Interface edits in a minibinder designed against DELTA-miturgitoxin-Cp3a

A tryptophan on a helix of DELTA-miturgitoxin-Cp3a, from the spider Cheiracanthium punctorium, stood out at the modelled binding site. All three helices and a loop of the 94-residue starting binder touched it.

Target sequence: TCVPRDGDCTENRKACCRSKIFQDRCQCRKVSQDKVACSCKQPYWLMKIEEILGDIPEKPKPVEGKCVKKHHDCSQRKNDCCPGSMENYTCKCYNTLEEGAKESEICGCVSKADHQILAQGFRYVKRLHDL

Starting binder: SIIEELIRLLKKFIELLKEFIKNALGMTGEMKKFIKQIIKIYEENLKKLKKAKKKGVDSEKYKDEYKSMKKKVKKLQELVKDVKEENKEEKELQ

In silico complex, binder last:
Amino acid sequence: TCVPRDGDCTENRKACCRSKIFQDRCQCRKVSQDKVACSCKQPYWLMKIEEILGDIPEKPKPVEGKCVKKHHDCSQRKNDCCPGSMENYTCKCYNTLEEGAKESEICGCVSKADHQILAQGFRYVKRLHDL
Amino acid sequence: SIIEELIRLLKKFIELLKEFIKNALGMTGEMKKFIKQIIKIYEENLKKLKKAKKKGVDSEKYKDEYKSMKKKVKKLQELVKDVKEENKEEKELQ
Repeated sequence: TCVPRDGDCTENRKACCRSKIFQDRCQCRKVSQDKVACSCKQPYWLMKIEEILGDIPEKPKPVEGKCVKKHHDCSQRKNDCCPGSMENYTCKCYNTLEEGAKESEICGCVSKADHQILAQGFRYVKRLHDL
Repeated sequence: SIIEELIRLLKKFIELLKEFIKNALGMTGEMKKFIKQIIKIYEENLKKLKKAKKKGVDSEKYKDEYKSMKKKVKKLQELVKDVKEENKEEKELQ
């Protein structure tokens, strides 16, 4: 069987469990002069690439204006995203799960590229290993 | 002009994404396929932008997109640098 998250992979650097999206990385740390301890950790690039590719709306703002600006909360005006110069922005909603938290919904004016990465739920589904 | 700079940045961003999928350790084929789909979207945007430049569209129209892409390129450059370094270190351990 594969080595689960945080499990000891010192004796087999390639044994960490994998999902459809990534395999955990066996990361080693010196614990003494001649000894290393290695454990399986989520690849650091996963959250970073999602941040780069998927601009998600920040905090809700009071919304008064002719249209909802790109990357702003559109939960109250789902058909009113402002047009973009290069890309079309449409209101998309995503379910989130945080740290054993209740499901919640966040909606934002997002581009097609934003939607592709955000639909995978990487950013908002941090504890699921079968992405 | 702003549109010319945006074209340059978008080309760079696409190149960086390709380098990212080459070098990121632990990335599965399914994730690479997904990133390649995103690359196609940006390539279509690049084509539209080149058309707009030929038509002489007001470059100021793209100011916000330029600022956004500049930030994305900076962040992705840093990430690509880090994944290449990790890849090199992993090969040295083997």

All structures and binding outcomes were computed, and none was checked by experiment. Each round applied two edits to the best design so far. Edited residues belong to the binder, and their contact partners, including that tryptophan, Trp45, belong to the target.

Round 1. Phe20Leu changed a helix 1 residue lying against Trp45 and Ile49, and Gly26Leu a loop residue whose backbone hydrogen-bonded to Gln23. The predicted effect on binding was unfavorable. Leu26 added contacts with Gln23, Arg25 and Pro43, but binder residues Leu20, Ala24 and Leu25 lost their hold on Trp45, which probably outweighed those gains.

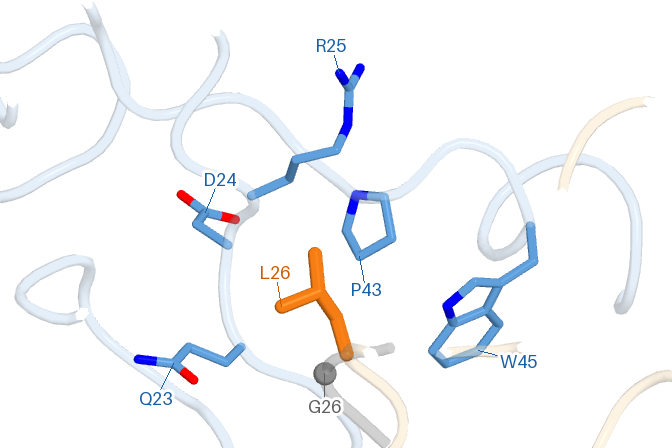
Gly26Leu is shown with the old residue in gray, the new in orange, and target residues including Gln23, Arg25 and Pro43 in blue. Here and below, any dashes link polar atoms that lie close in one sampled model; the text counts only contacts that most of the models share.

Round 2. Ile41Thr replaced a helix 2 residue touching Lys112 and Ala113, and Ser68Asp a helix 3 residue that grazed Asp55. Predicted binding improved, and both edits were kept. Thr41 retained its neighbors and hydrogen-bonded to Gln116, while Asp68 formed a salt bridge with Lys70. Either new polar pairing could explain the gain.

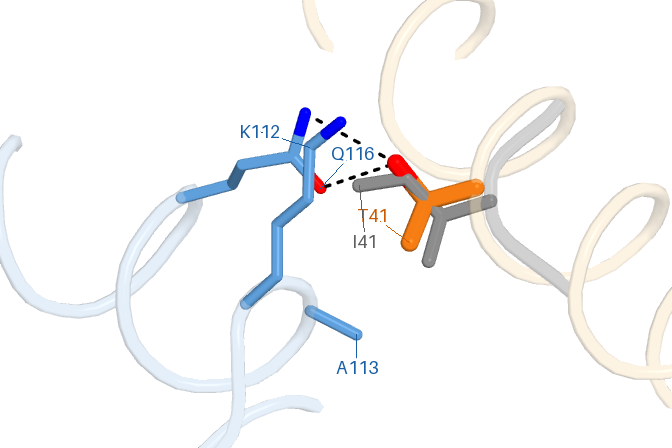
Ile41Thr is shown beside target Lys112, Ala113 and Gln116.

Round 3. Phe34Ile and Gln37Asn both fell in helix 2, where Phe34 contacted Gln116, Ile117 and Gln120, and Gln37 scarcely reached Gln116. The computed result was a gain over the best design so far, and both were carried forward. Ile34 touched only Gln120 and Asn37 remained peripheral, so the contacts did not explain the improvement.

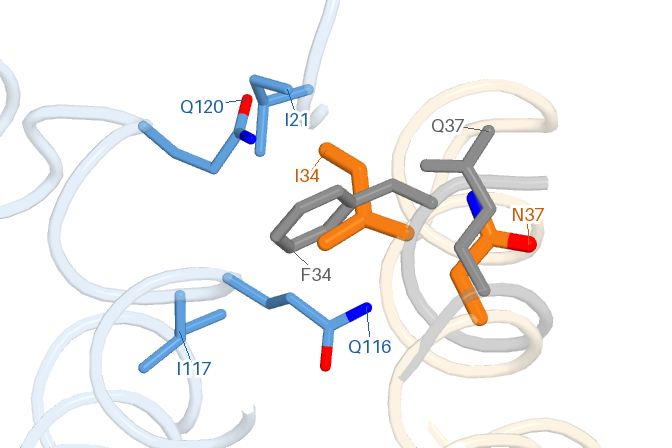
Phe34Ile and Gln37Asn appear with target Gln116, Ile117 and Gln120.

Round 4. In helix 2, Ile34Glu altered the contact with Gln120, and Asn45Arg replaced a residue that touched Met86 and hydrogen-bonded to Glu87. Predicted affinity fell sharply. Arg45 bridged to Glu87 and bonded to Ser111, but binder Met31 lost Trp45 and Phe122. Accommodating two charged side chains may have displaced the helix.

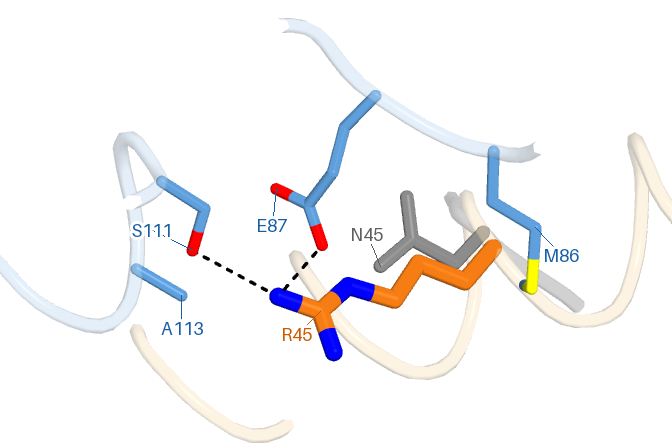
Asn45Arg is shown among target Met86, Glu87 and Ser111.

Round 5. Leu49Arg changed a helix 2 residue resting on Met86, and Lys75Trp a helix 3 residue resting on Ile52. This variant was expected to bind far less avidly than the best design so far. Both contacts survived, but binder Met31, Ile38 and Thr41 lost Trp45, Gln116 and Lys112, respectively. A charge beside nonpolar Met86, or a bulky ring against Ile52, may have disturbed the fit.

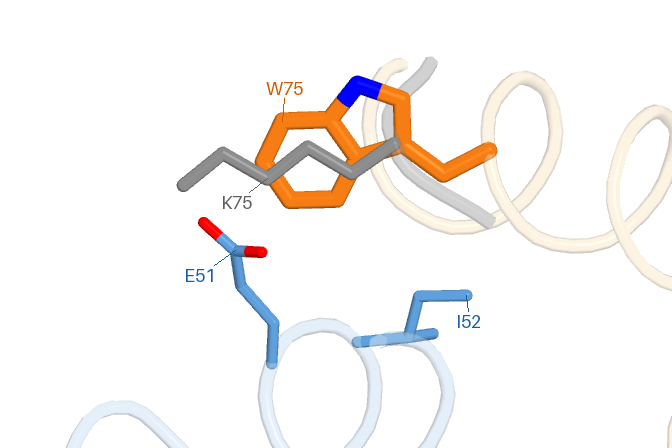
Lys75Trp appears next to target Glu51 and Ile52.

Round 6. Glu65Asn and Leu79Asp both lay in helix 3. Glu65 had engaged Lys70, Met86 and Tyr89, while Leu79 nestled among Trp45, Lys48, Ile49 and Ile52. The pair hurt modelled binding. Asn65 kept only Met86, and Asp79 bridged to Lys48 but left the hydrophobic patch and sat near the like-charged Glu51. Lost packing and repulsion were plausible causes.

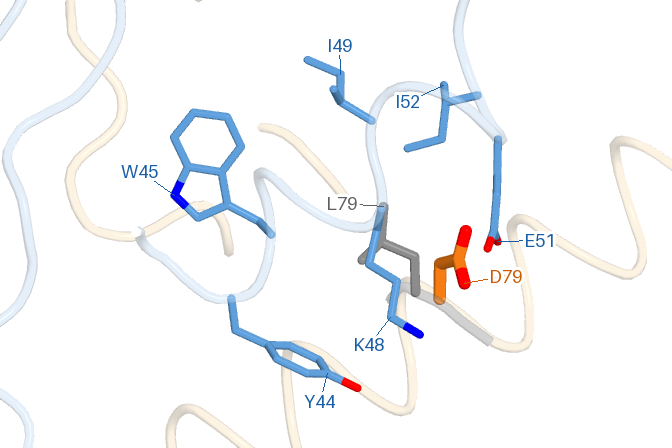
Leu79Asp is shown with target Trp45, Lys48, Ile49, Glu51 and Ile52.

Round 7. Phe20Leu again replaced the ring against Trp45 and Ile49, now with Leu76Met at a helix 3 contact with Ile52. The prediction was neutral, and neither edit was kept. Leu20 only brushed its partners, whereas Met76 reached both Ile49 and Ile52, perhaps compensating for the smaller side chain.

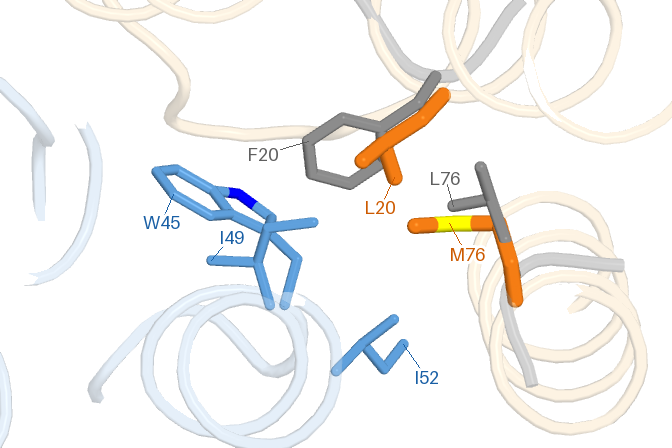
Leu76Met and Phe20Leu appear with target Trp45, Ile49 and Ile52.

Round 8. Asn45His changed the helix 2 partner of Met86 and Glu87, and Tyr62Phe a helix 3 residue against Ser85. Computed binding held steady, so the best design so far stood. His45 still hydrogen-bonded to Glu87 and Phe62 still met Ser85, suggesting that both preserved the relevant chemistry.

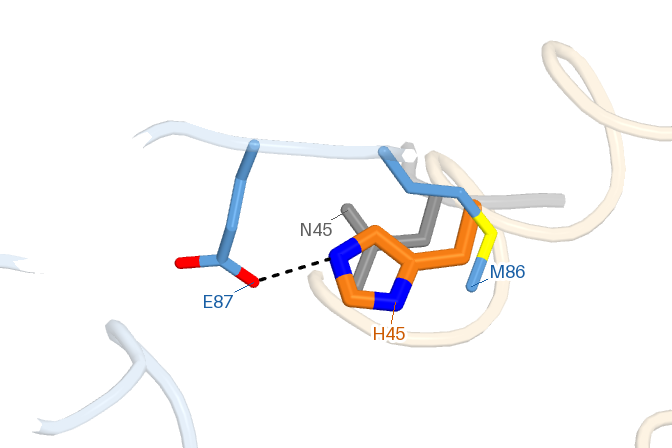
Asn45His is shown beside target Met86 and Glu87.

Round 9. Ala24Leu enlarged a loop residue touching Trp45, and Leu79Tyr replaced the leucine among Trp45, Lys48, Ile49 and Ile52. The predicted result was a loss relative to the best design so far. Leu24 stayed on Trp45, while Tyr79 hydrogen-bonded to Glu51 but gave up Trp45 and Ile49. The ring probably fitted this patch less well than leucine.

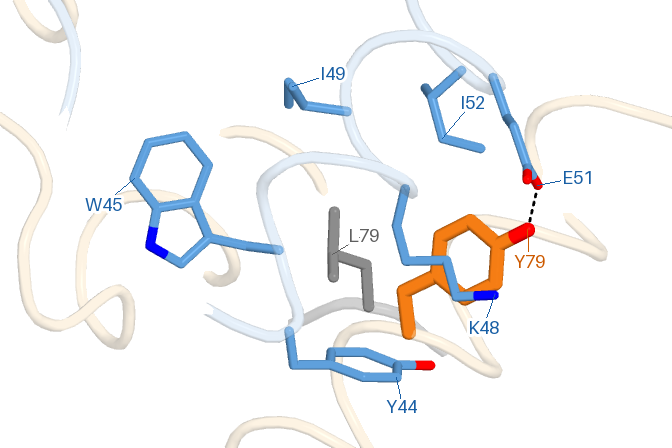
Leu79Tyr appears among target Trp45, Lys48, Ile49, Glu51 and Ile52.

Round 10. In helix 2, Ile34Asn changed the neighbor of Gln120, and Thr41Leu the residue touching Lys112 and Ala113 and bonding to Gln116. Modelled affinity was about level, and the edits were dropped. Leu41 lost the hydrogen bond to Gln116, but Asn34 formed one, possibly an even exchange.

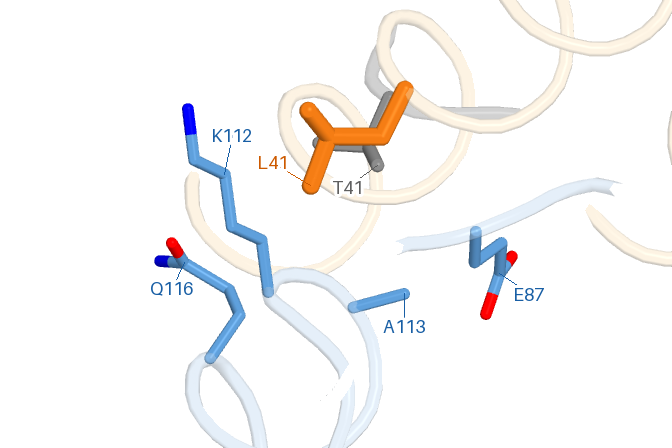
Thr41Leu is shown with target Lys112, Ala113 and Gln116.

Round 11. Phe20Trp enlarged the helix 1 ring against Trp45 and Ile49, and Asp64Ser changed a helix 3 residue that hardly met Lys70. The variant was expected to bind about as avidly as the best design so far and was not adopted. Trp20 kept both partners. Ser64 hydrogen-bonded to Lys70 as binder Glu65 lost its salt bridge there, changes that may have cancelled.

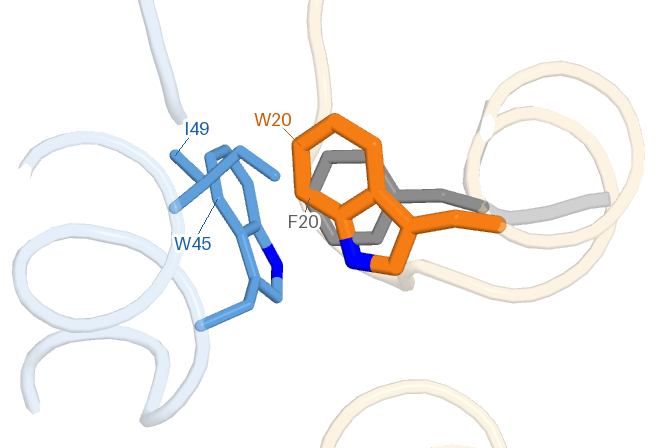
Phe20Trp appears beside target Trp45 and Ile49.

Round 12. Ile34Leu and Asn37Gln changed helix 2 residues that, respectively, contacted Gln120 and skimmed Gln116. They neither helped nor hurt predicted binding and were set aside. Both new residues repeated the old contacts, consistent with their similar chemistry.

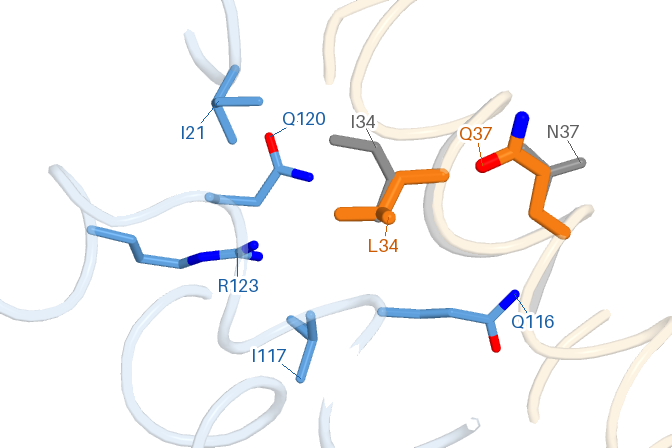
Ile34Leu and Asn37Gln are shown near target Gln116, Ile117 and Gln120.

Round 13. Gly26His changed the loop residue bonded to the Gln23 backbone, and Glu44Trp a helix 2 residue only marginally touching Lys112. The computed effect was neutral, and neither was retained. His26 kept the backbone bond and leaned on Gln23 and Arg25, perhaps merely replacing the packing that binder Leu25 lost on Arg25. Trp44 found no stable partner.

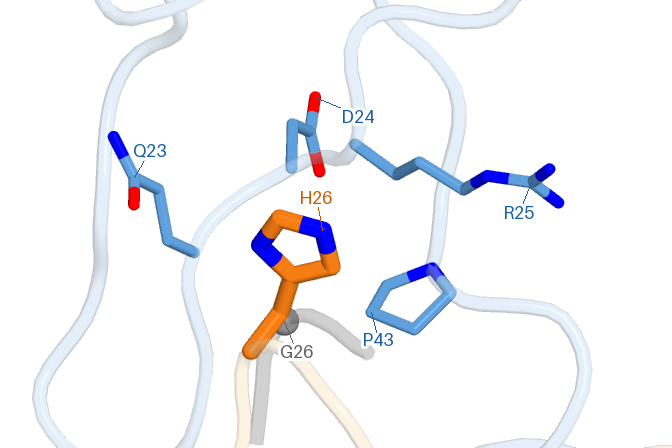
Gly26His appears with target Gln23, Arg25 and Pro43.

Round 14. Tyr62Phe and Leu76Met were combined in helix 3, at contacts with Ser85 and Ile52, respectively. Predicted binding stayed about the same, leaving the best design so far in place. Phe62 added Met86 and Met76 added Ile49, but losses elsewhere, including the bridge from binder Glu65 to Lys70, may have offset them.

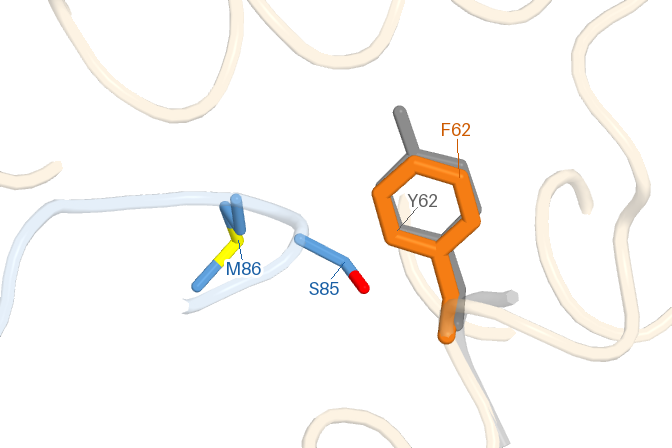
Tyr62Phe is shown beside target Ser85 and Met86.

Round 15. In helix 3, Glu65Asp shortened the partner of Lys70, Met86 and Tyr89, and Lys75Met replaced the lysine against Ile52. The modelled result was a gain over the best design so far, and both were kept. Asp65 held the salt bridge and traded the Tyr89 hydrogen bond for one to the Met86 backbone. Met75 lay against Glu51 and Ile52. The new bond, or a flexible nonpolar chain beside Ile52, may have helped.

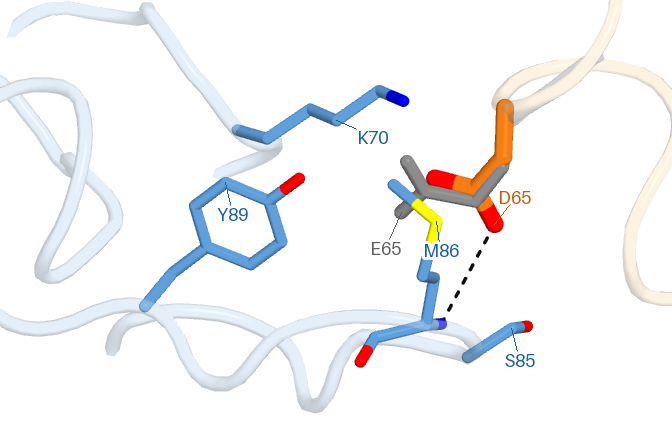
Glu65Asp appears with target Lys70, Met86 and Tyr89.

The best design overall came from round 15 and carried Phe34Ile, Gln37Asn, Ile41Thr, Glu65Asp, Ser68Asp and Lys75Met. It was predicted to bind far better than the start, with a confidently modelled interface.

Final binder: SIIEELIRLLKKFIELLKEFIKNALGMTGEMKKIIKNIIKTYEENLKKLKKAKKKGVDSEKYKDDYKDMKKKVKMLQELVKDVKEENKEEKELQ

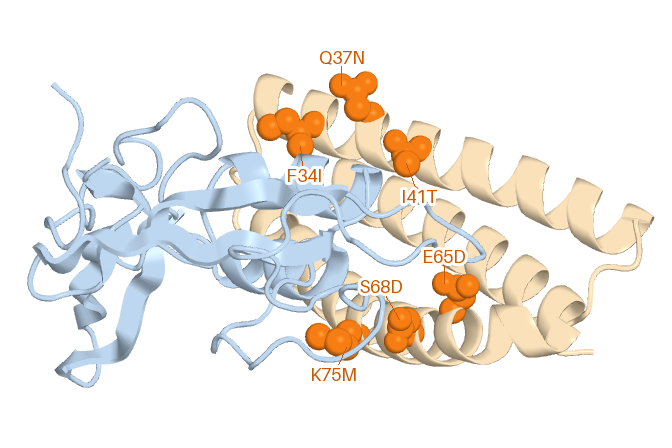
The final complex is shown with the target in pale blue, the binder in pale orange, and side chains that differ from the start as orange spheres.

The predictions favored a hydrophobic face over target Trp45, Ile49, Ile52 and Leu53, supplied by binder Phe13, Leu17, Phe20, Met31, Ile38, Met75, Leu76 and Leu79. Alongside it, binder Gly26 and Thr28 made backbone bonds to target Gln23 and Ile21. The favored polar residues were aspartates at binder positions 65 and 68 facing target Lys70, threonine at 41 facing target Gln116, and asparagine or histidine at 45 facing target Glu87. Binder position 34 accepted medium-sized, uncharged residues, and position 20 accepted tryptophan.

The predictions disfavored variants with aspartate or tyrosine at binder position 79, glutamate at 34, arginine at 45 or 49, or tryptophan at 75. Because edits came in pairs, none could be credited or blamed alone. Every variant predicted to bind worse lost some packing on target Trp45, although some neutral ones did too. On balance, the predictions favored adding polar pairings while leaving the packing around that tryptophan intact.